Designing a minibinder against hydroxymethylglutaryl-CoA reductase

The target is hydroxymethylglutaryl-CoA reductase from a Chloroflexota bacterium, possibly a single domain of it.

Target sequence: MLLIPPALLSKLYVKGSLNCSPENSEFKLKNVLAPSTIIGFEKVEVDGAPYPLDKVLLSKKNSVRLAASVTPQAPFLLNINEEVKVTLEGLKLSPGFHRIALHLESKEVGEVEIPVEDTVWES

Starting binder: MLERVRSAMRHVRQIIWLYQVLENMAANSPDSPQTRAEVVAAYEGVRLNYEAILAGLEKLERELEQ

In silico complex, binder last:
Amino acid sequence: MLLIPPALLSKLYVKGSLNCSPENSEFKLKNVLAPSTIIGFEKVEVDGAPYPLDKVLLSKKNSVRLAASVTPQAPFLLNINEEVKVTLEGLKLSPGFHRIALHLESKEVGEVEIPVEDTVWES
Amino acid sequence: MLERVRSAMRHVRQIIWLYQVLENMAANSPDSPQTRAEVVAAYEGVRLNYEAILAGLEKLERELEQ
């Protein structure tokens, strides 16, 4: 059970950053809440369906990591005001409303869900 | 007893994290500089009280593990 409501965590999503190319979908999160240490990903969902963690990339400044590689022994740090780009390799999103959910564990607060909701527009 | 202490510690850590969020949001509010400082200090004061509680629980946890 989450003490931290998803509505608060939705503030991490950079509105309008959900972008689809022919090969990938990506979006940005910005840590406007508090310093966080991610110690693992439980799952990523796209419109309610699980997405493989080994196809989820986390890009921060000069480094790129697979979400699948994040463990308590190899954590992913996200300090205040840092941005991370999340790339879903091979994901194509049709025009319309989409809901992506990141389920992860924070060392500081335990299990959290980060909802990302936005509309992909026809080009 | 030990599990109750550990459960309380988990909850206190979550509360501390939430107050860090409140401090950061207050520090970035559009209020006057004086109002910003007063609200941040109020949230910081509460957070520090919970940090003191956590320290006490950590000491109790160590004593129970012996």

All structures and changes in binding described here come from calculation, not measurement.

Q: The starting binder is the template. What happens when its first helix takes Gln20 to Glu and Asn24 to Gly?

A: Predicted affinity falls. Gln20 only grazes target Leu33 and Ala34, and Asn24 grazes target Leu33 and Ile80, yet the candidate has no reliable pose. Glycine may loosen the helix, but the mutations are not tested separately.

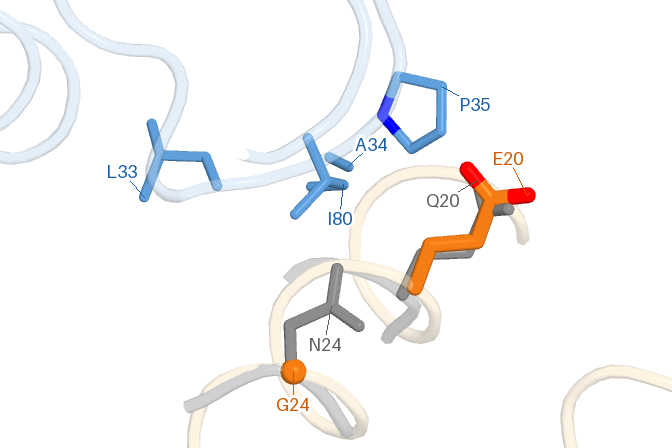
Gln20 to Glu and Asn24 to Gly near target Leu33, Ala34, Pro35 and Ile80, with old side chains gray, new ones orange and target residues blue. Dashes in these pictures mark polar contacts in a single prediction; the discussion ignores those that don't recur across predictions.

Q: What about Gln14 to Gly with Asn24 to Leu, in the same binder helix?

A: The calculation disfavors the pair and finds no convincing pose. Gln14 packs against target Val109 and hydrogen-bonds to its backbone, which glycine has no side chain to reproduce. Leu24 may contribute too.

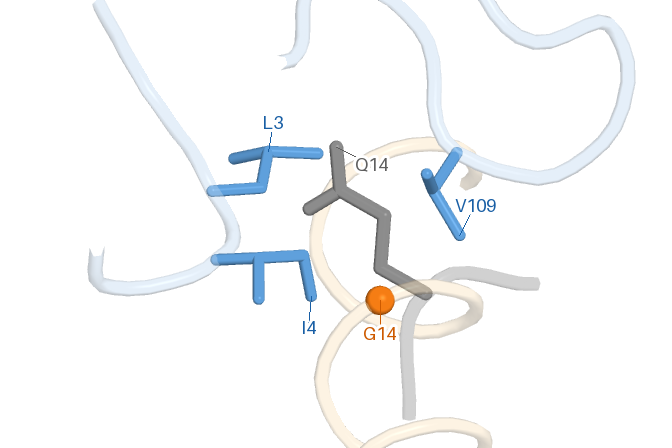
Gln14 to Gly near target Leu3, Ile4 and Val109.

Q: How do binder Leu18 to Lys and Val21 to Glu fare?

A: They are predicted to weaken binding, and the pose becomes uncertain. Leu18 rests on target Ile4 and Val21 on target Leu33, so the mutations probably bring charges to a surface that suits hydrocarbon.

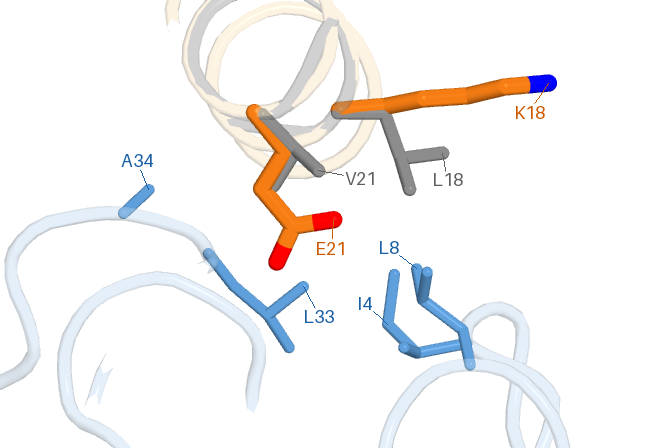
Leu18 to Lys and Val21 to Glu near target Ile4, Leu8, Leu33 and Ala34.

Q: What follows from Ser29 to Ala and Gln34 to Leu, in the loop between the binder's helices?

A: Predicted affinity rises, and this candidate becomes the template. Position 29 stays clear of the target, while Leu34 meets target Lys11 where glutamine had no lasting contact, plausibly using the lysine's hydrocarbon stem. Binder His11 gains packing on target Leu3, and Gln14 trades its hydrogen bond to target Val109 for the backbone of target Met1 and Leu3. Binder Trp17 loses its bond to target Pro35.

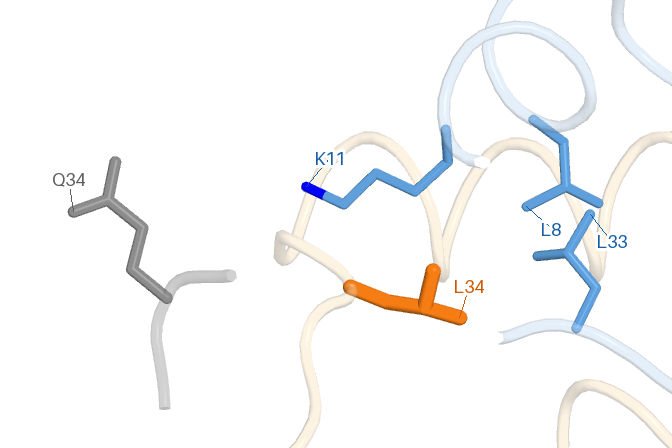
Gln34 to Leu near target Leu8, Lys11 and Leu33.

Q: What is the effect of Pro30 to Gln in the binder's loop and Leu64 to Ala in its second helix?

A: The pair is predicted to be advantageous and joins the template. Neither position holds a steady target contact before or after, so contacts do not explain the gain.

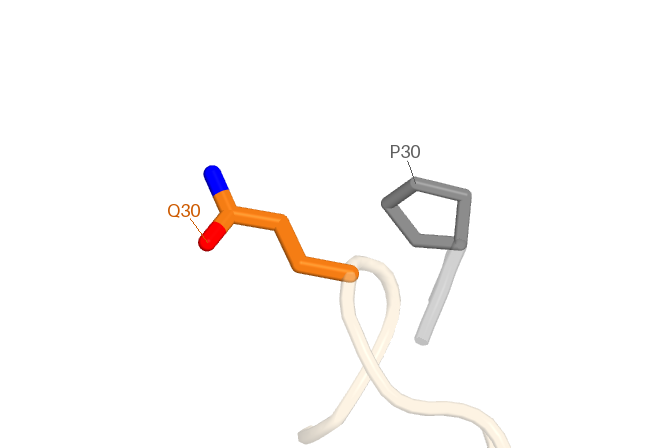
Pro30 to Gln, with no target residue near enough to draw.

Q: How does a candidate with His11 to Ser and Ala37 to Glu compare?

A: Its predicted affinity is lower. Binder His11 lies against target Leu3, a contact the smaller serine fails to keep, which may explain the drop. Position 37, in the second helix, makes no steady contact either way.

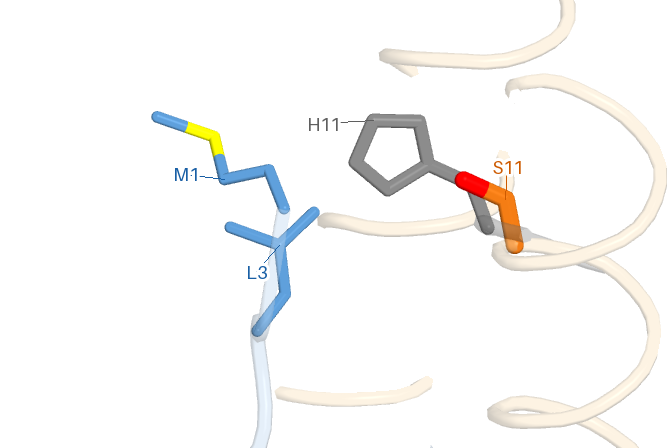
His11 to Ser near target Met1 and Leu3.

Q: Suppose the binder's first helix takes Gln14 to Leu, Leu18 to Ile, Val21 to Asp and Asn24 to His?

A: Predicted affinity falls sharply, with no dependable pose. Leucine cannot make Gln14's side-chain hydrogen bonds to the backbone of target Met1 and Leu3, and aspartate puts a charge where Val21 meets target Leu33. Also at risk are Leu18's packing on target Ile4 and Asn24's bond to the backbone of target Val32. No single cause can be picked out.

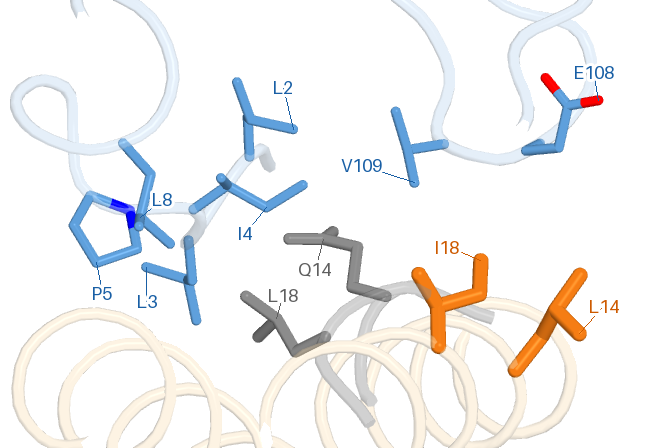
Gln14 to Leu and Leu18 to Ile near target Leu2, Leu3, Ile4 and Val109.

Q: What comes of binder Ala8 to Ile, Arg10 to Ala, Gln20 to Glu and Ile53 to Val?

A: This set is predicted to strengthen binding greatly and becomes the template. Glu20 packs against target Ala34 and Pro35, where glutamine only skimmed the surface. Ile8, Ala10 and Val53 make no steady contact, and Arg10's faint touch on target Met1 goes. The binder's loop also engages: Ala29's backbone hydrogen-bonds to target Asn81, and Gln30 packs on target Val32 and bonds to its backbone. Credit belongs to the set, especially since Glu20 earlier fared poorly alongside Gly24.

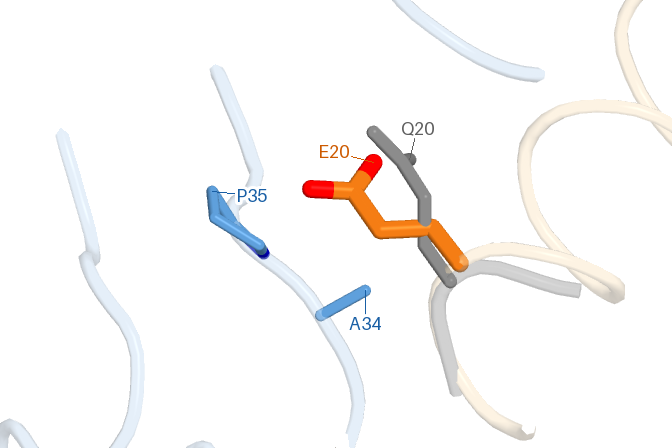
Gln20 to Glu near target Ala34 and Pro35.

Q: How does the template respond to Asn24 to Tyr with Glu44 to Arg?

A: The calculation disfavors this candidate. Tyr24 keeps the packing on target Ile80 and hydrogen-bonds to target Asn81, but gives up Asn24's bond to the backbone of target Leu33. Binder Ala29 loses its bond to target Asn81, and Gln30 lets go of target Val32. Position 44 has no steady target contact.

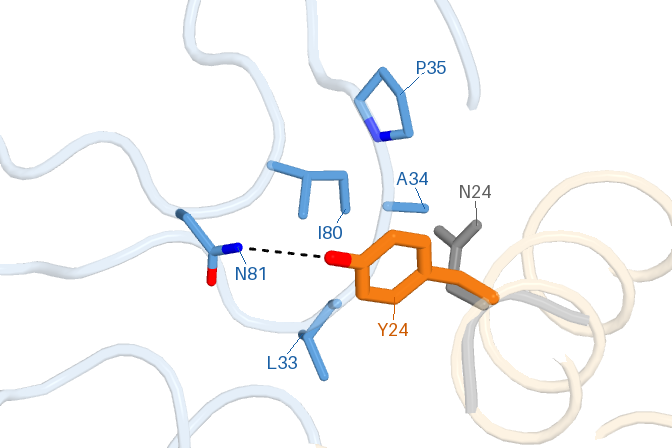
Asn24 to Tyr near target Leu33, Ile80 and Asn81.

Q: And Asn24 to Tyr paired with Arg62 to Glu, in the binder's second helix?

A: Predicted affinity is lower. Tyr24 makes the same exchange, while position 62 stays off the interface. Binder Glu20 loses target Ala34 and Pro35, and Ala29 again loses target Asn81.

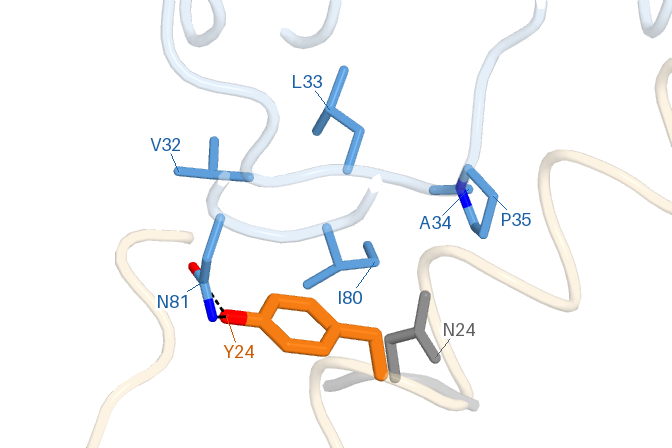
Asn24 to Tyr near target Val32, Leu33, Ile80 and Asn81.

Q: What if Asn24 to Tyr comes with Thr35 to Ser, in the binder's loop?

A: The combination is predicted to be very damaging. Tyr24 behaves as before, binder Glu20 again loses its packing, and Gln14 slips off target Ile4. Position 35 has no steady contact, so the size of the drop is unexplained. Three losses with different partners suggest that the bulky ring fits less well than asparagine.

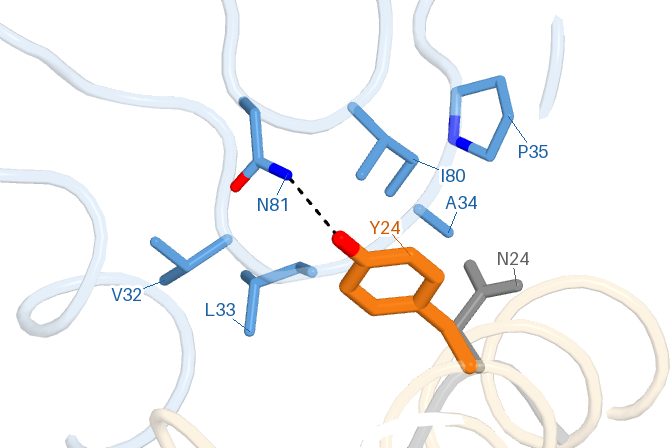
Asn24 to Tyr near target Leu33, Ala34, Pro35, Ile80 and Asn81.

Q: Where do binder Val21 to Ser and Gln30 to Glu lead?

A: Predicted affinity falls steeply. Ser21 still touches target Leu33, though it is more polar. Gln30 hydrogen-bonds to the backbone of target Val32 and Leu33 and packs on target Val32 and Ile80, whereas Glu30 keeps none of this. A likely factor is that glutamate lacks the amide's hydrogen-bond donor.

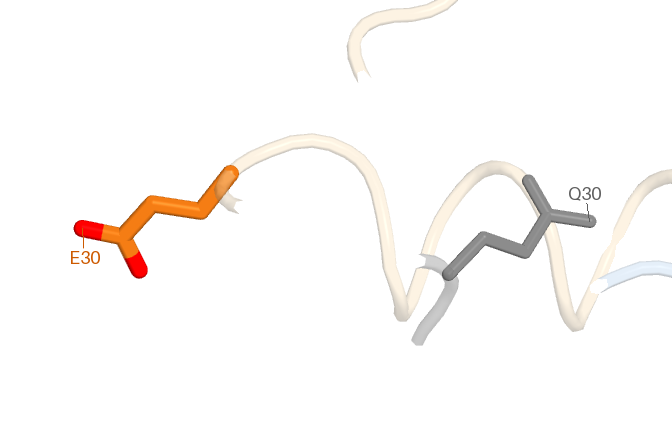
Gln30 to Glu, with no target residue near enough to draw.

Q: What do Pro33 to Lys in the binder's loop and Glu38 to Pro in its second helix do?

A: They are predicted to weaken binding greatly, leaving no trustworthy pose. In the template, Pro33's backbone hydrogen-bonds to target Lys11, while Glu38 forms a salt bridge with that lysine and packs on target Leu8. Proline removes the negative charge and may distort the helix, and Lys33 could repel the target's lysine.

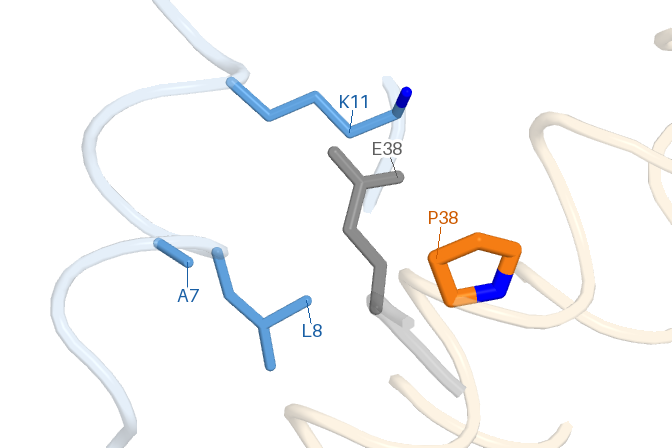
Glu38 to Pro near target Ala7, Leu8 and Lys11.

Q: How about binder Gln30 to Arg with Glu38 to Asp?

A: Predicted affinity is lower. Arg30 loses glutamine's contacts despite being able to donate hydrogen bonds, so size and shape probably matter too. Asp38 preserves the salt bridge to target Lys11, but the shorter side chain no longer packs on target Leu8.

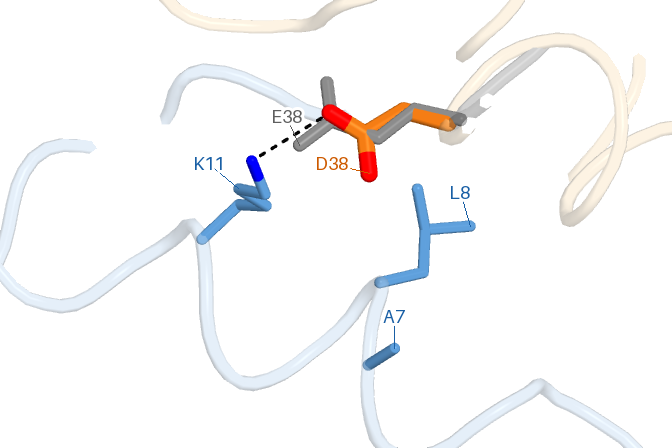
Glu38 to Asp near target Ala7, Leu8 and Lys11.

Q: What results from binder Glu20 to Phe and Asp31 to Thr?

A: The calculation strongly disfavors them. Phe20, although larger, only brushes target Leu33 and Ala34 instead of packing on target Ala34 and Pro35. Neutral Thr31 forfeits Asp31's salt bridge to target Lys30 and its backbone hydrogen bond to target Asn81. Binder Ala29 and Gln30 also lose contacts, suggesting that the loop's interactions depend on one another.

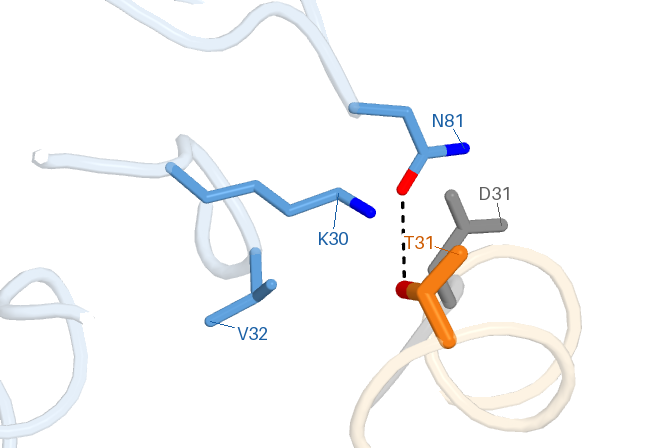
Asp31 to Thr near target Lys30, Val32 and Asn81.

Q: How does the binder fare with Val5 to Ile, His11 to Asn, Gln30 to Glu and Val40 to Ala?

A: Predicted affinity is much lower. Asn11 barely reaches target Met1 and Leu3, which histidine's ring packs against. Glu30 again has no steady contact, and binder Asp31 loses its salt bridge to target Lys30. Positions 5 and 40 lie off the interface, so the other two mutations are likelier causes.

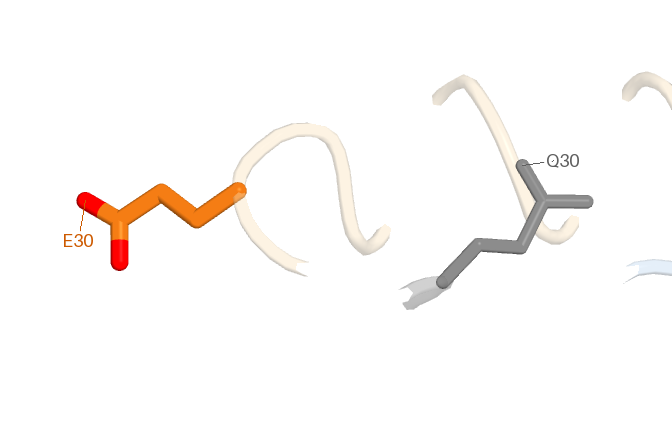
Gln30 to Glu, with no target residue close enough to show.

Q: What happens with Met1 to Asn, at the binder's tip, and Val21 to Ala?

A: The pair is predicted to weaken binding. Binder position 1 makes no steady contact, and Ala21 still meets target Leu33, with less hydrocarbon to offer. Binder Gln14 loses target Leu2 and Leu3 and bonds again to target Val109, hinting that the helix sits differently.

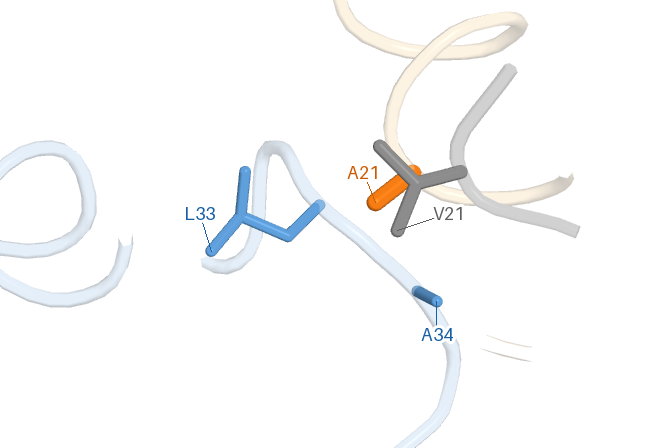
Val21 to Ala near target Leu33 and Ala34.

Q: What about binder Arg13 to Ile, Asn24 to Ser, Ala41 to Ser and Ala42 to Gly?

A: Predicted affinity falls a long way. The short Ser24 loses asparagine's hydrogen bond to target Leu33 and scarcely touches target Ile80. Ser41 keeps the packing on target Pro5, while positions 13 and 42 remain marginal. Ser24 is the clearest local loss, though Gly42 could also destabilize the second helix.

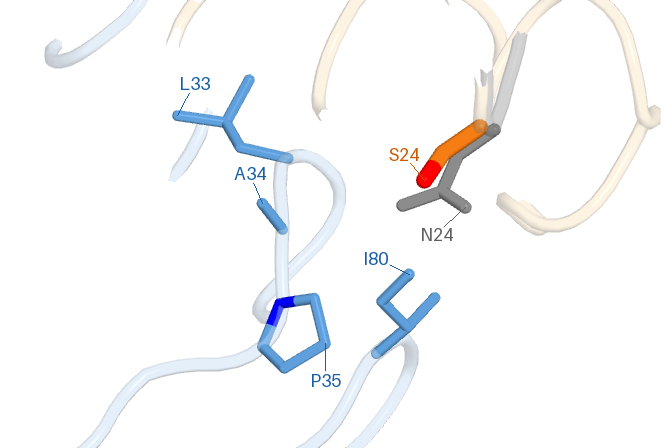
Asn24 to Ser near target Leu33, Ala34, Pro35 and Ile80.

Q: How do binder Glu20 to Gln and Leu34 to His affect the complex?

A: They are predicted to be highly damaging. Gln20 returns to grazing target Leu33 and Ala34, and His34 loses the packing that Leu34 makes on target Leu8 in this template. The pose shifts, and binder Ala29 and Gln30 lose their holds on target Asn81 and Val32. Either mutation could be responsible.

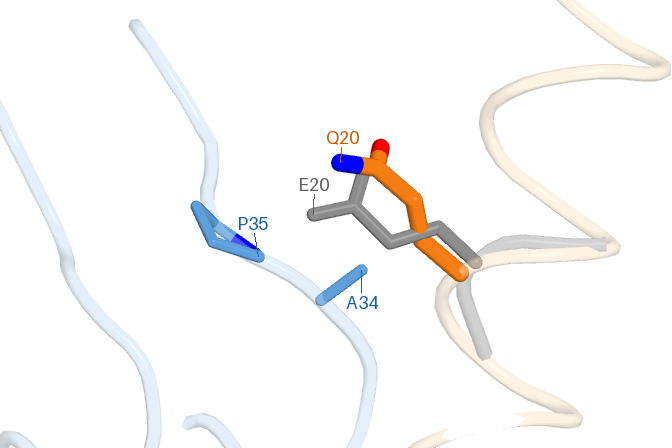
Glu20 to Gln near target Ala34 and Pro35.

The best design overall carries Ala8 to Ile, Arg10 to Ala, Gln20 to Glu, Ser29 to Ala, Pro30 to Gln, Gln34 to Leu, Ile53 to Val and Leu64 to Ala. Its predicted affinity is far higher than the starting binder's, and its interface is modelled with confidence.

Final binder: MLERVRSIMAHVRQIIWLYEVLENMAANAQDSPLTRAEVVAAYEGVRLNYEAVLAGLEKLEREAEQ

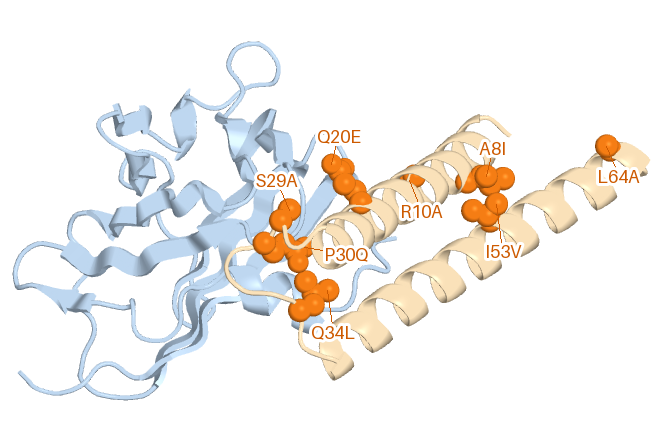
The final complex, with the target pale blue, the binder pale orange and side chains that differ from the start as orange spheres.

On the binder's first helix, the predictions favor hydrophobic Leu18 and Val21 against target Ile4 and Leu33. Trp17, never varied here, spans both of those residues and target Ala34, Glu108 and Val109. His11 covers target Met1 and Leu3, and Glu20 packs on target Ala34 and Pro35. Amide side chains appear to suit the target's exposed backbone: Gln14 at target Met1 and Leu3, Asn24 at target Leu33, the loop's Gln30 at target Val32 and Leu33, and the second helix's untested Asn49 at target Leu3.

The predictions also favor acidic Asp31 and Glu38 opposite target Lys30 and Lys11, with hydrophobic Leu34 against target Leu8. They disfavor candidates that put charge at binder positions 18, 21 or 30, shrink 11 or 21, replace the amides at 14 or 24, or bring glycine or proline into the helices. Because every candidate combines mutations, each of these preferences is an inference.